# Mutating a minibinder against a DUF306 domain-containing protein

The target was a DUF306 domain-containing protein from Gammaproteobacteria.

Target sequence: MKYTLSSAALLALLIFLPSATAQDSGATPLVGSWGGPLVIGEDDLGLIFNITMADGEYSASMISDGLGIYGMPADRVSLRGLSLTVIIRRLDVEFTGTLRFDEAGEELLRIDASWFQGSEMVPVVLRPVE

Starting binder sequence: MKLKFKLVGNFRLKDGRLKESEKIVIKNASPGIQRIIELEVKVIVWQQPGFQDGIVDVYLVDEKGNEKKVKRYRVSA

All structures and effects on binding described here were computed, not measured.

## E40Y/K42N

In the binder's helix, E40 grazed target L67 and K42 rested against target L91. Replacing them with tyrosine and asparagine sharply decreased predicted affinity. The mutant could not be placed reliably on the target. Asparagine lacks lysine's long aliphatic stem, which may have mattered beside a leucine, but the tyrosine could also have been responsible.

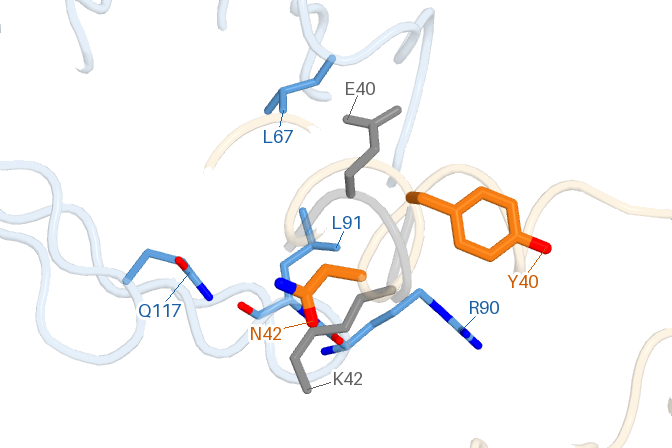
E40Y/K42N superposed on the parent's pose near target L67, R90, L91 and Q117, with old side chains gray, new ones orange and target residues blue. Dashes in these pictures mark polar contacts in a single prediction; only those that persist from model to model count as bonds in the text.

## F5Y/K27R

Binder F5, in the first strand, had no stable target contact, while K27, in the second, hydrogen-bonded to the backbone of target L67. The mutant ranked higher and became the parent. Neither new residue held a lasting contact, and binder G32 and R35 lost contacts with target D43 and I40, respectively. The contacts did not explain the gain.

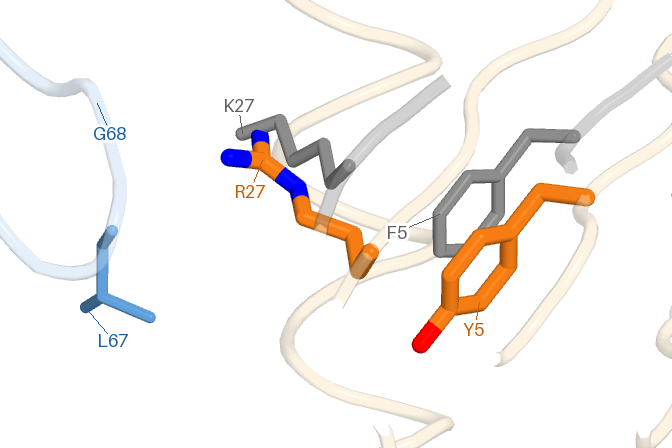
F5Y/K27R, shown with target L67 and G68.

## S30Y/I33M

The binder's loop residue S30 hydrogen-bonded to target D43, and I33 in the helix brushed target D43 and L45. This mutant was expected to be a far weaker binder, and no dependable pose emerged. A bulky tyrosine may not have fitted where the small serine met the target's acidic loop, although the methionine's effect could not be separated.

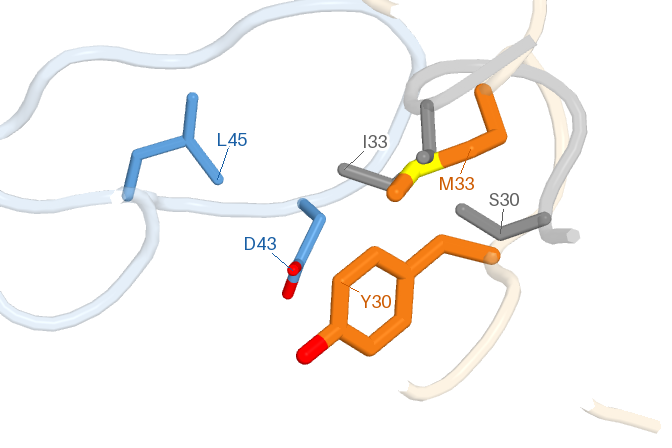
S30Y/I33M beside target D43 and L45.

## K42P/V43Y

These neighbors in the binder's helix lay against target L91 and I69, respectively. Mutating both was predicted to impair binding severely, leaving the arrangement of the complex uncertain. Proline lacks the amide hydrogen a helix needs, and tyrosine is much larger than valine, so a distorted helix and crowding were both plausible causes.

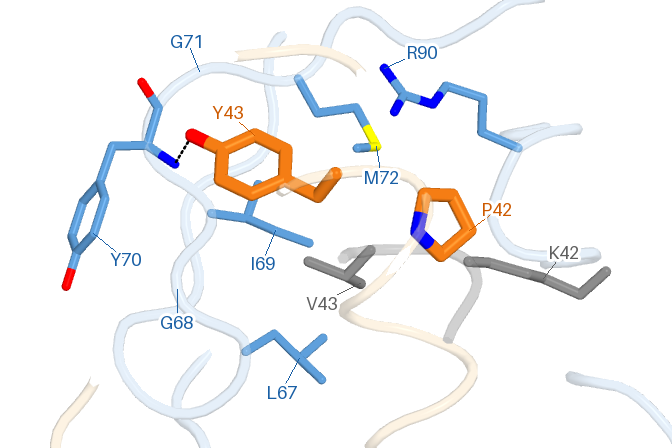
K42P/V43Y near target L67, I69, M72 and R90.

## I26T/I55V

Neither isoleucine, in the binder's second and third strands, touched the target consistently. The pair of mutations was predicted to be helpful and was carried forward.

The new residues also stayed off the interface, but the pose shifted. Binder K23 gained a hydrogen bond to the backbone of target L67, N28 gained one to the backbone of target E42, and R27 settled against target D43. Binder S30 and Q47 lost their bonds to target D43 and G68. The smaller side chains probably acted indirectly, by changing how the binder's strands sat.

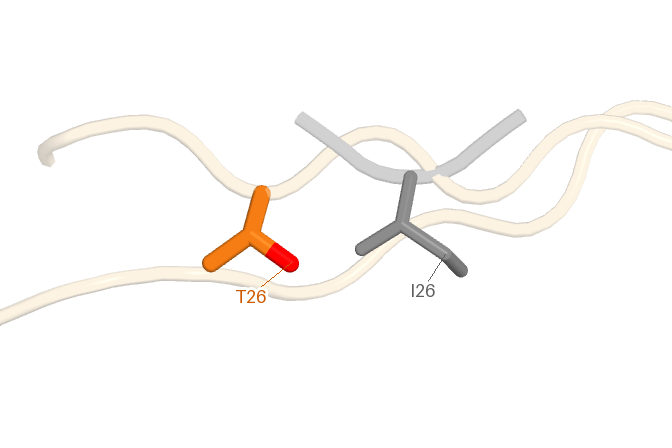
I26T with the parent superposed on the mutant's pose and no target residue close enough to draw.

## R27Y/D53S

Binder R27 now lay against target D43 and hydrogen-bonded to the backbone of target G66; D53, in the third strand, had no regular target partner. With these mutations predicted affinity increased, and the mutant became the parent.

Y27 kept both interactions and also reached target L45, while S53 stayed off the interface. Binder S30 gained contact with target G41, and Q47 recovered its bond to the target's G68 backbone. Tyrosine plausibly suited this spot by offering a ring to the leucine and a hydroxyl to the backbone, though D53S may have contributed.

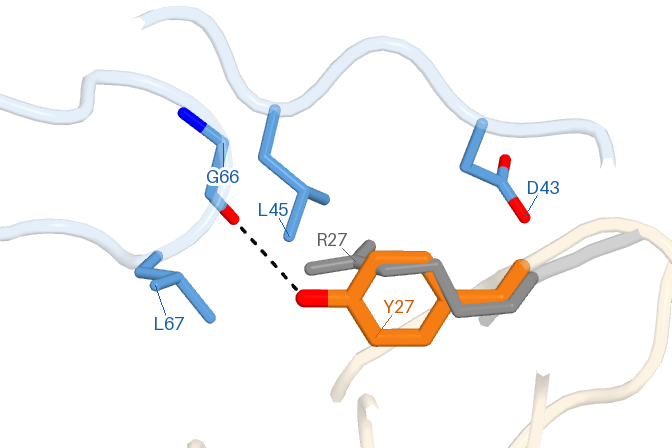
R27Y among target D43, L45, G66 and L67.

## K23R/L39S

Binder K23 hydrogen-bonded to the backbone of target L67, and L39 in the helix nestled among target L67, L91, W115 and Q117. The mutant ranked far lower and had no trustworthy pose. A small, polar serine would probably have left this largely hydrophobic patch unfilled, but K23R was not tested separately.

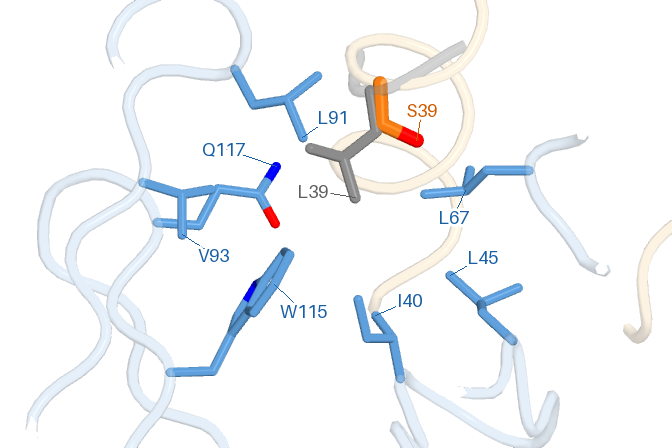
L39S superposed on the parent's pose near target L67, L91, W115 and Q117.

## E40Y/K42M

In this parent, binder E40 packed against target L67 and K42 against target L91. A weaker binder was expected from the mutations. Both new side chains kept those contacts, but binder K23 lost its hydrogen bond to target L67, and R35 lost its backbone bond to target Q117. Extra hydrophobicity beside the leucines apparently did not offset the disturbance elsewhere.

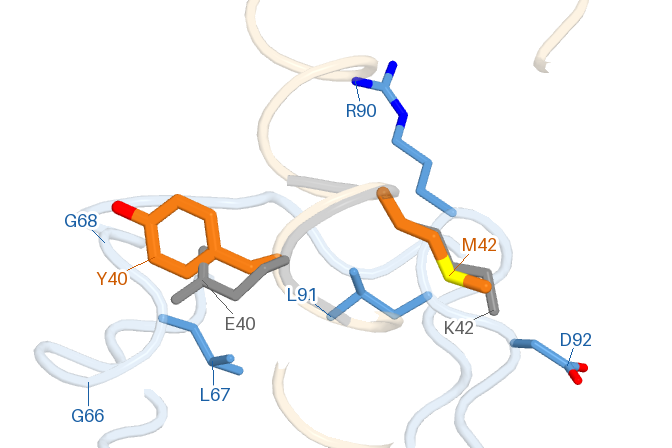
E40Y/K42M near target G66, L67, R90 and L91.

## E40A/W46F

Binder E40 leaned on target L67, while W46, farther along the helix, covered target G71, M72 and R90. Shrinking both was predicted to be harmful. A40 scarcely reached L67, and F46 kept M72 and R90 but traded G71 for target P73. Reduced packing at either position could have accounted for the loss.

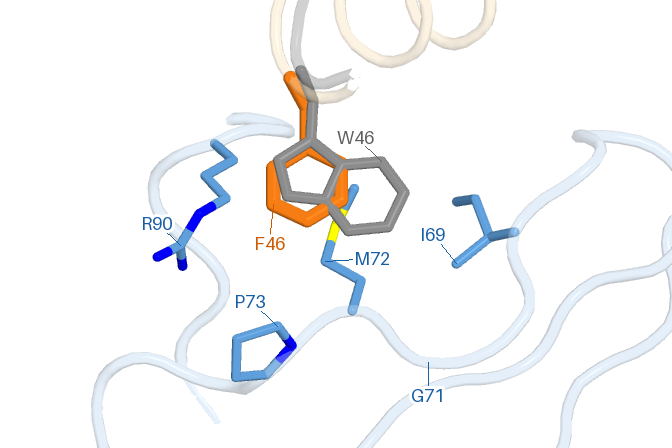
W46F beside target G71, M72, P73 and R90.

## R35L/E40Y

R35, in the binder's helix, packed against target I40 and E120, formed a salt bridge with E120 and bonded through its backbone to target Q117. Binder E40 contacted target L67. Predicted affinity decreased in the mutant.

L35 preserved the packing and backbone bond but could not form the salt bridge, a likely cost. Y40 still touched L67, yet binder K23 lost its bond to that residue, as it had in E40Y/K42M. The shared tyrosine may therefore have unsettled that bond.

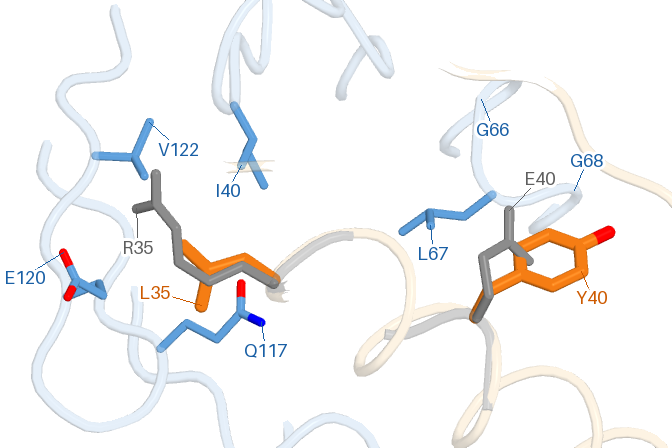
R35L/E40Y with target I40, L67, Q117 and E120.

## M1H/L18E

Binder M1, at the N-terminus, and L18, in the second strand, had no persistent target contacts. The mutations were predicted to be harmless but brought no gain, so the parent was retained. Both new residues remained off the interface. Binder Q47 lost its bond to target G68, suggesting that this bond was dispensable.

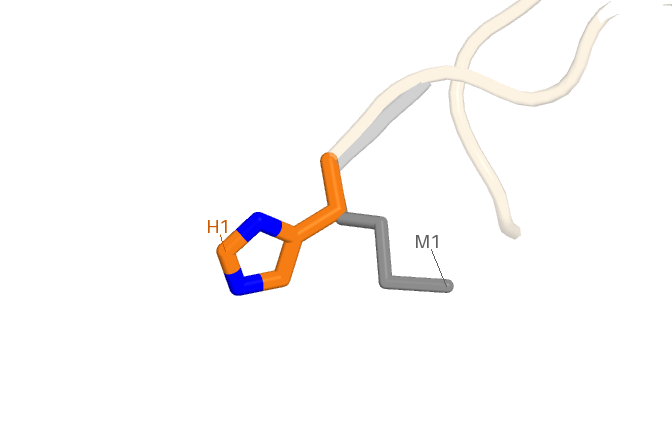
M1H, with no target residue close enough to draw.

## G32S/W46Y

G32, in the binder's helix, lightly touched target I40 and G41, and W46 lay over target G71, M72 and R90. The mutant ranked about level with the parent and was not adopted. S32 packed against I40, and Y46 held M72 and R90 without G71, while binder S30 lost contact with target E42. A smaller aromatic ring thus seemed tolerable at position 46, unless the serine masked a loss.

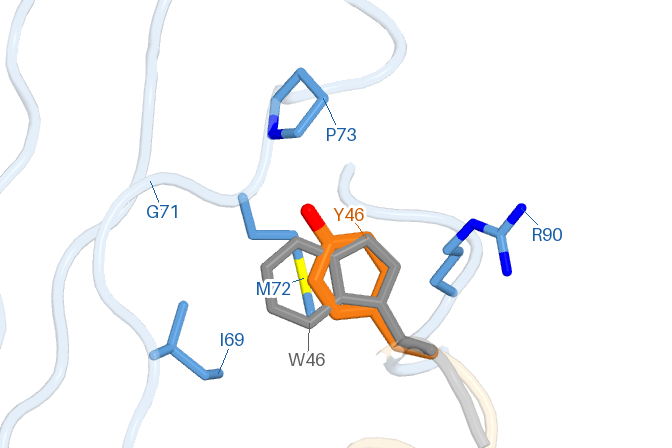
W46Y beside target G71, M72, P73 and R90.

## I36T/Q47N

In the binder's helix, I36 sat against target I40, D43 and L45, and Q47 hydrogen-bonded to the backbone of target G68. Shortening both was predicted to be very harmful, and no reliable complex was obtained. Because Q47's bond had been lost before without penalty, weaker hydrophobic packing by threonine was the likelier, though unproven, cause.

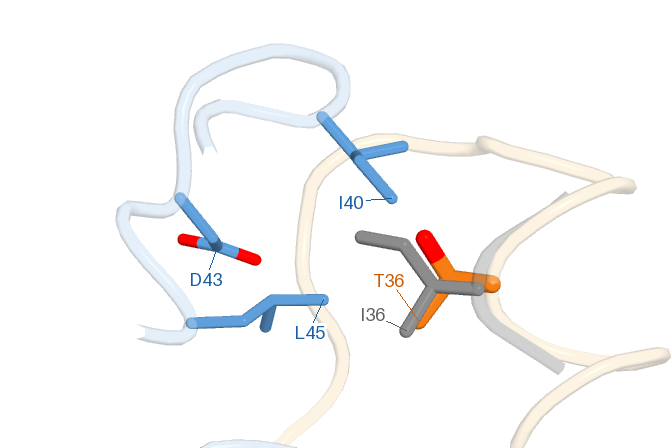
I36T near target I40, D43 and L45.

## E38H/E40H

Binder E38 only skimmed target Q117, whereas E40 pressed against target L67. Histidines at these helix positions were predicted to impair binding. H38 made no lasting contact, while H40 kept L67 and added a hydrogen bond to the backbone of target G66. Binder S30, W46 and Q47 lost contacts with target G41, G71 and G68, respectively, which may have outweighed the new bond.

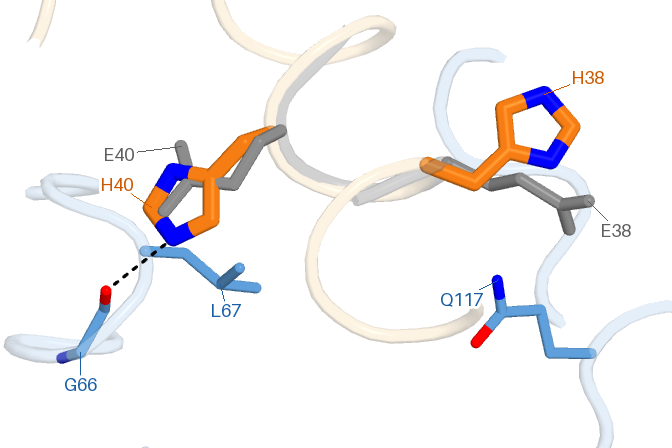
E38H/E40H with target G66, L67 and Q117.

## Y27F/Q47M

Binder Y27 packed against target D43 and L45 and hydrogen-bonded to the target's G66 backbone; Q47 bonded to its G68 backbone. The mutant was expected to be a much weaker binder and could not be positioned with confidence. Neither replacement could donate a side-chain hydrogen bond. The tyrosine hydroxyl may have been the greater loss, although both mutants that replaced Q47 fared badly.

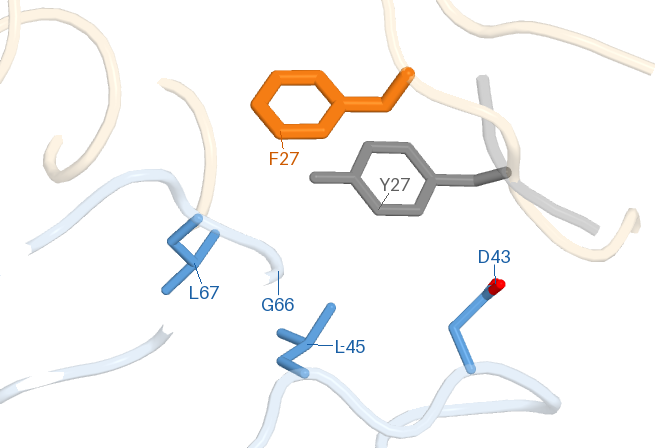
Y27F superposed on the parent's pose near target D43, L45, G66 and L67.

## R35I/E40A

Binder R35 contacted target I40 and Q117 and paired its charge with target E120, while E40 rested on target L67. The mutant ranked lower. Like leucine, I35 retained packing and the backbone bond to Q117 but gave up the salt bridge, and A40 again hardly touched L67. Either loss could have been responsible.

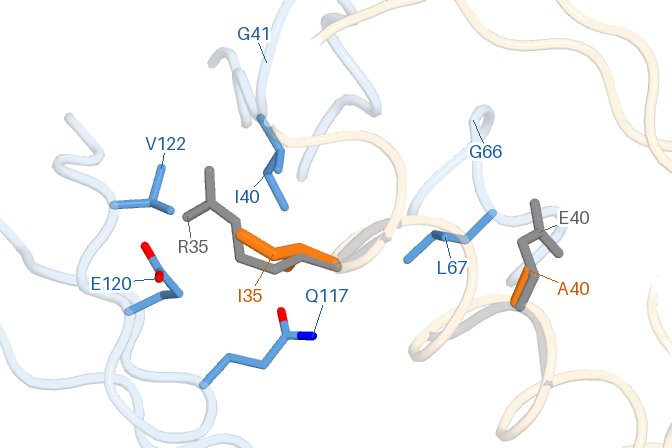
R35I/E40A with target I40, L67, Q117 and E120.

## What the predictions favored

The best design arose from R27Y/D53S and differed from the start by F5Y/I26T/K27Y/D53S/I55V. It ranked far higher than the starting binder, with a confidently predicted interface.

Final binder sequence: MKLKYKLVGNFRLKDGRLKESEKIVTYNASPGIQRIIELEVKVIVWQQPGFQSGVVDVYLVDEKGNEKKVKRYRVSA

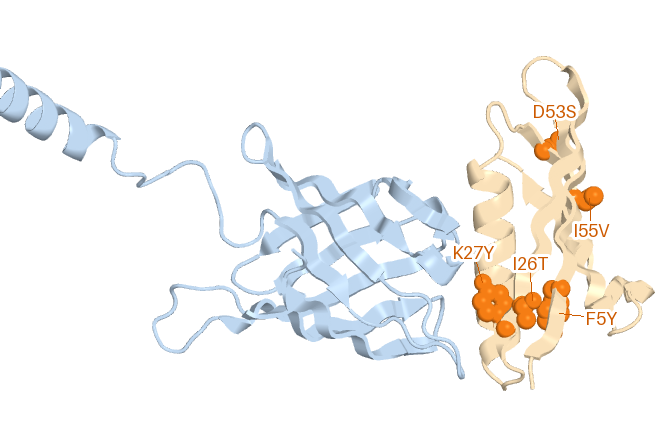
The final complex, with the target pale blue, the binder pale orange and side chains that differ from the start as orange spheres.

Because mutations came in pairs, preferences at single positions remained inferences. The predictions favored a helix with a hydrophobic face: binder I36 against target I40 and L45, L39 among target L67, L91 and W115, V43 on target I69, and an aromatic residue at 46 over target M72 and R90. Long charged side chains flanked this face, with binder R35 pairing with target E120, E40 lying on target L67 and K42 on target L91.

Beside the helix, the predictions favored hydrogen bonds to the target's backbone, from binder K23 to L67, Y27 to G66 and N28 to E42, with Y27 also covering target L45. Small S30 fitted against the target's acidic loop, and binder Q47 reached the target's G68 backbone.

The mutants that ranked lower suggested avoiding small polar residues at binder positions 36 and 39, bulky rings at 30 and 43, proline in the helix, and removal of the R35 charge or the Y27 hydroxyl. Every mutant that replaced E40, K42 or Q47 also ranked lower, so the predictions favored leaving those in place.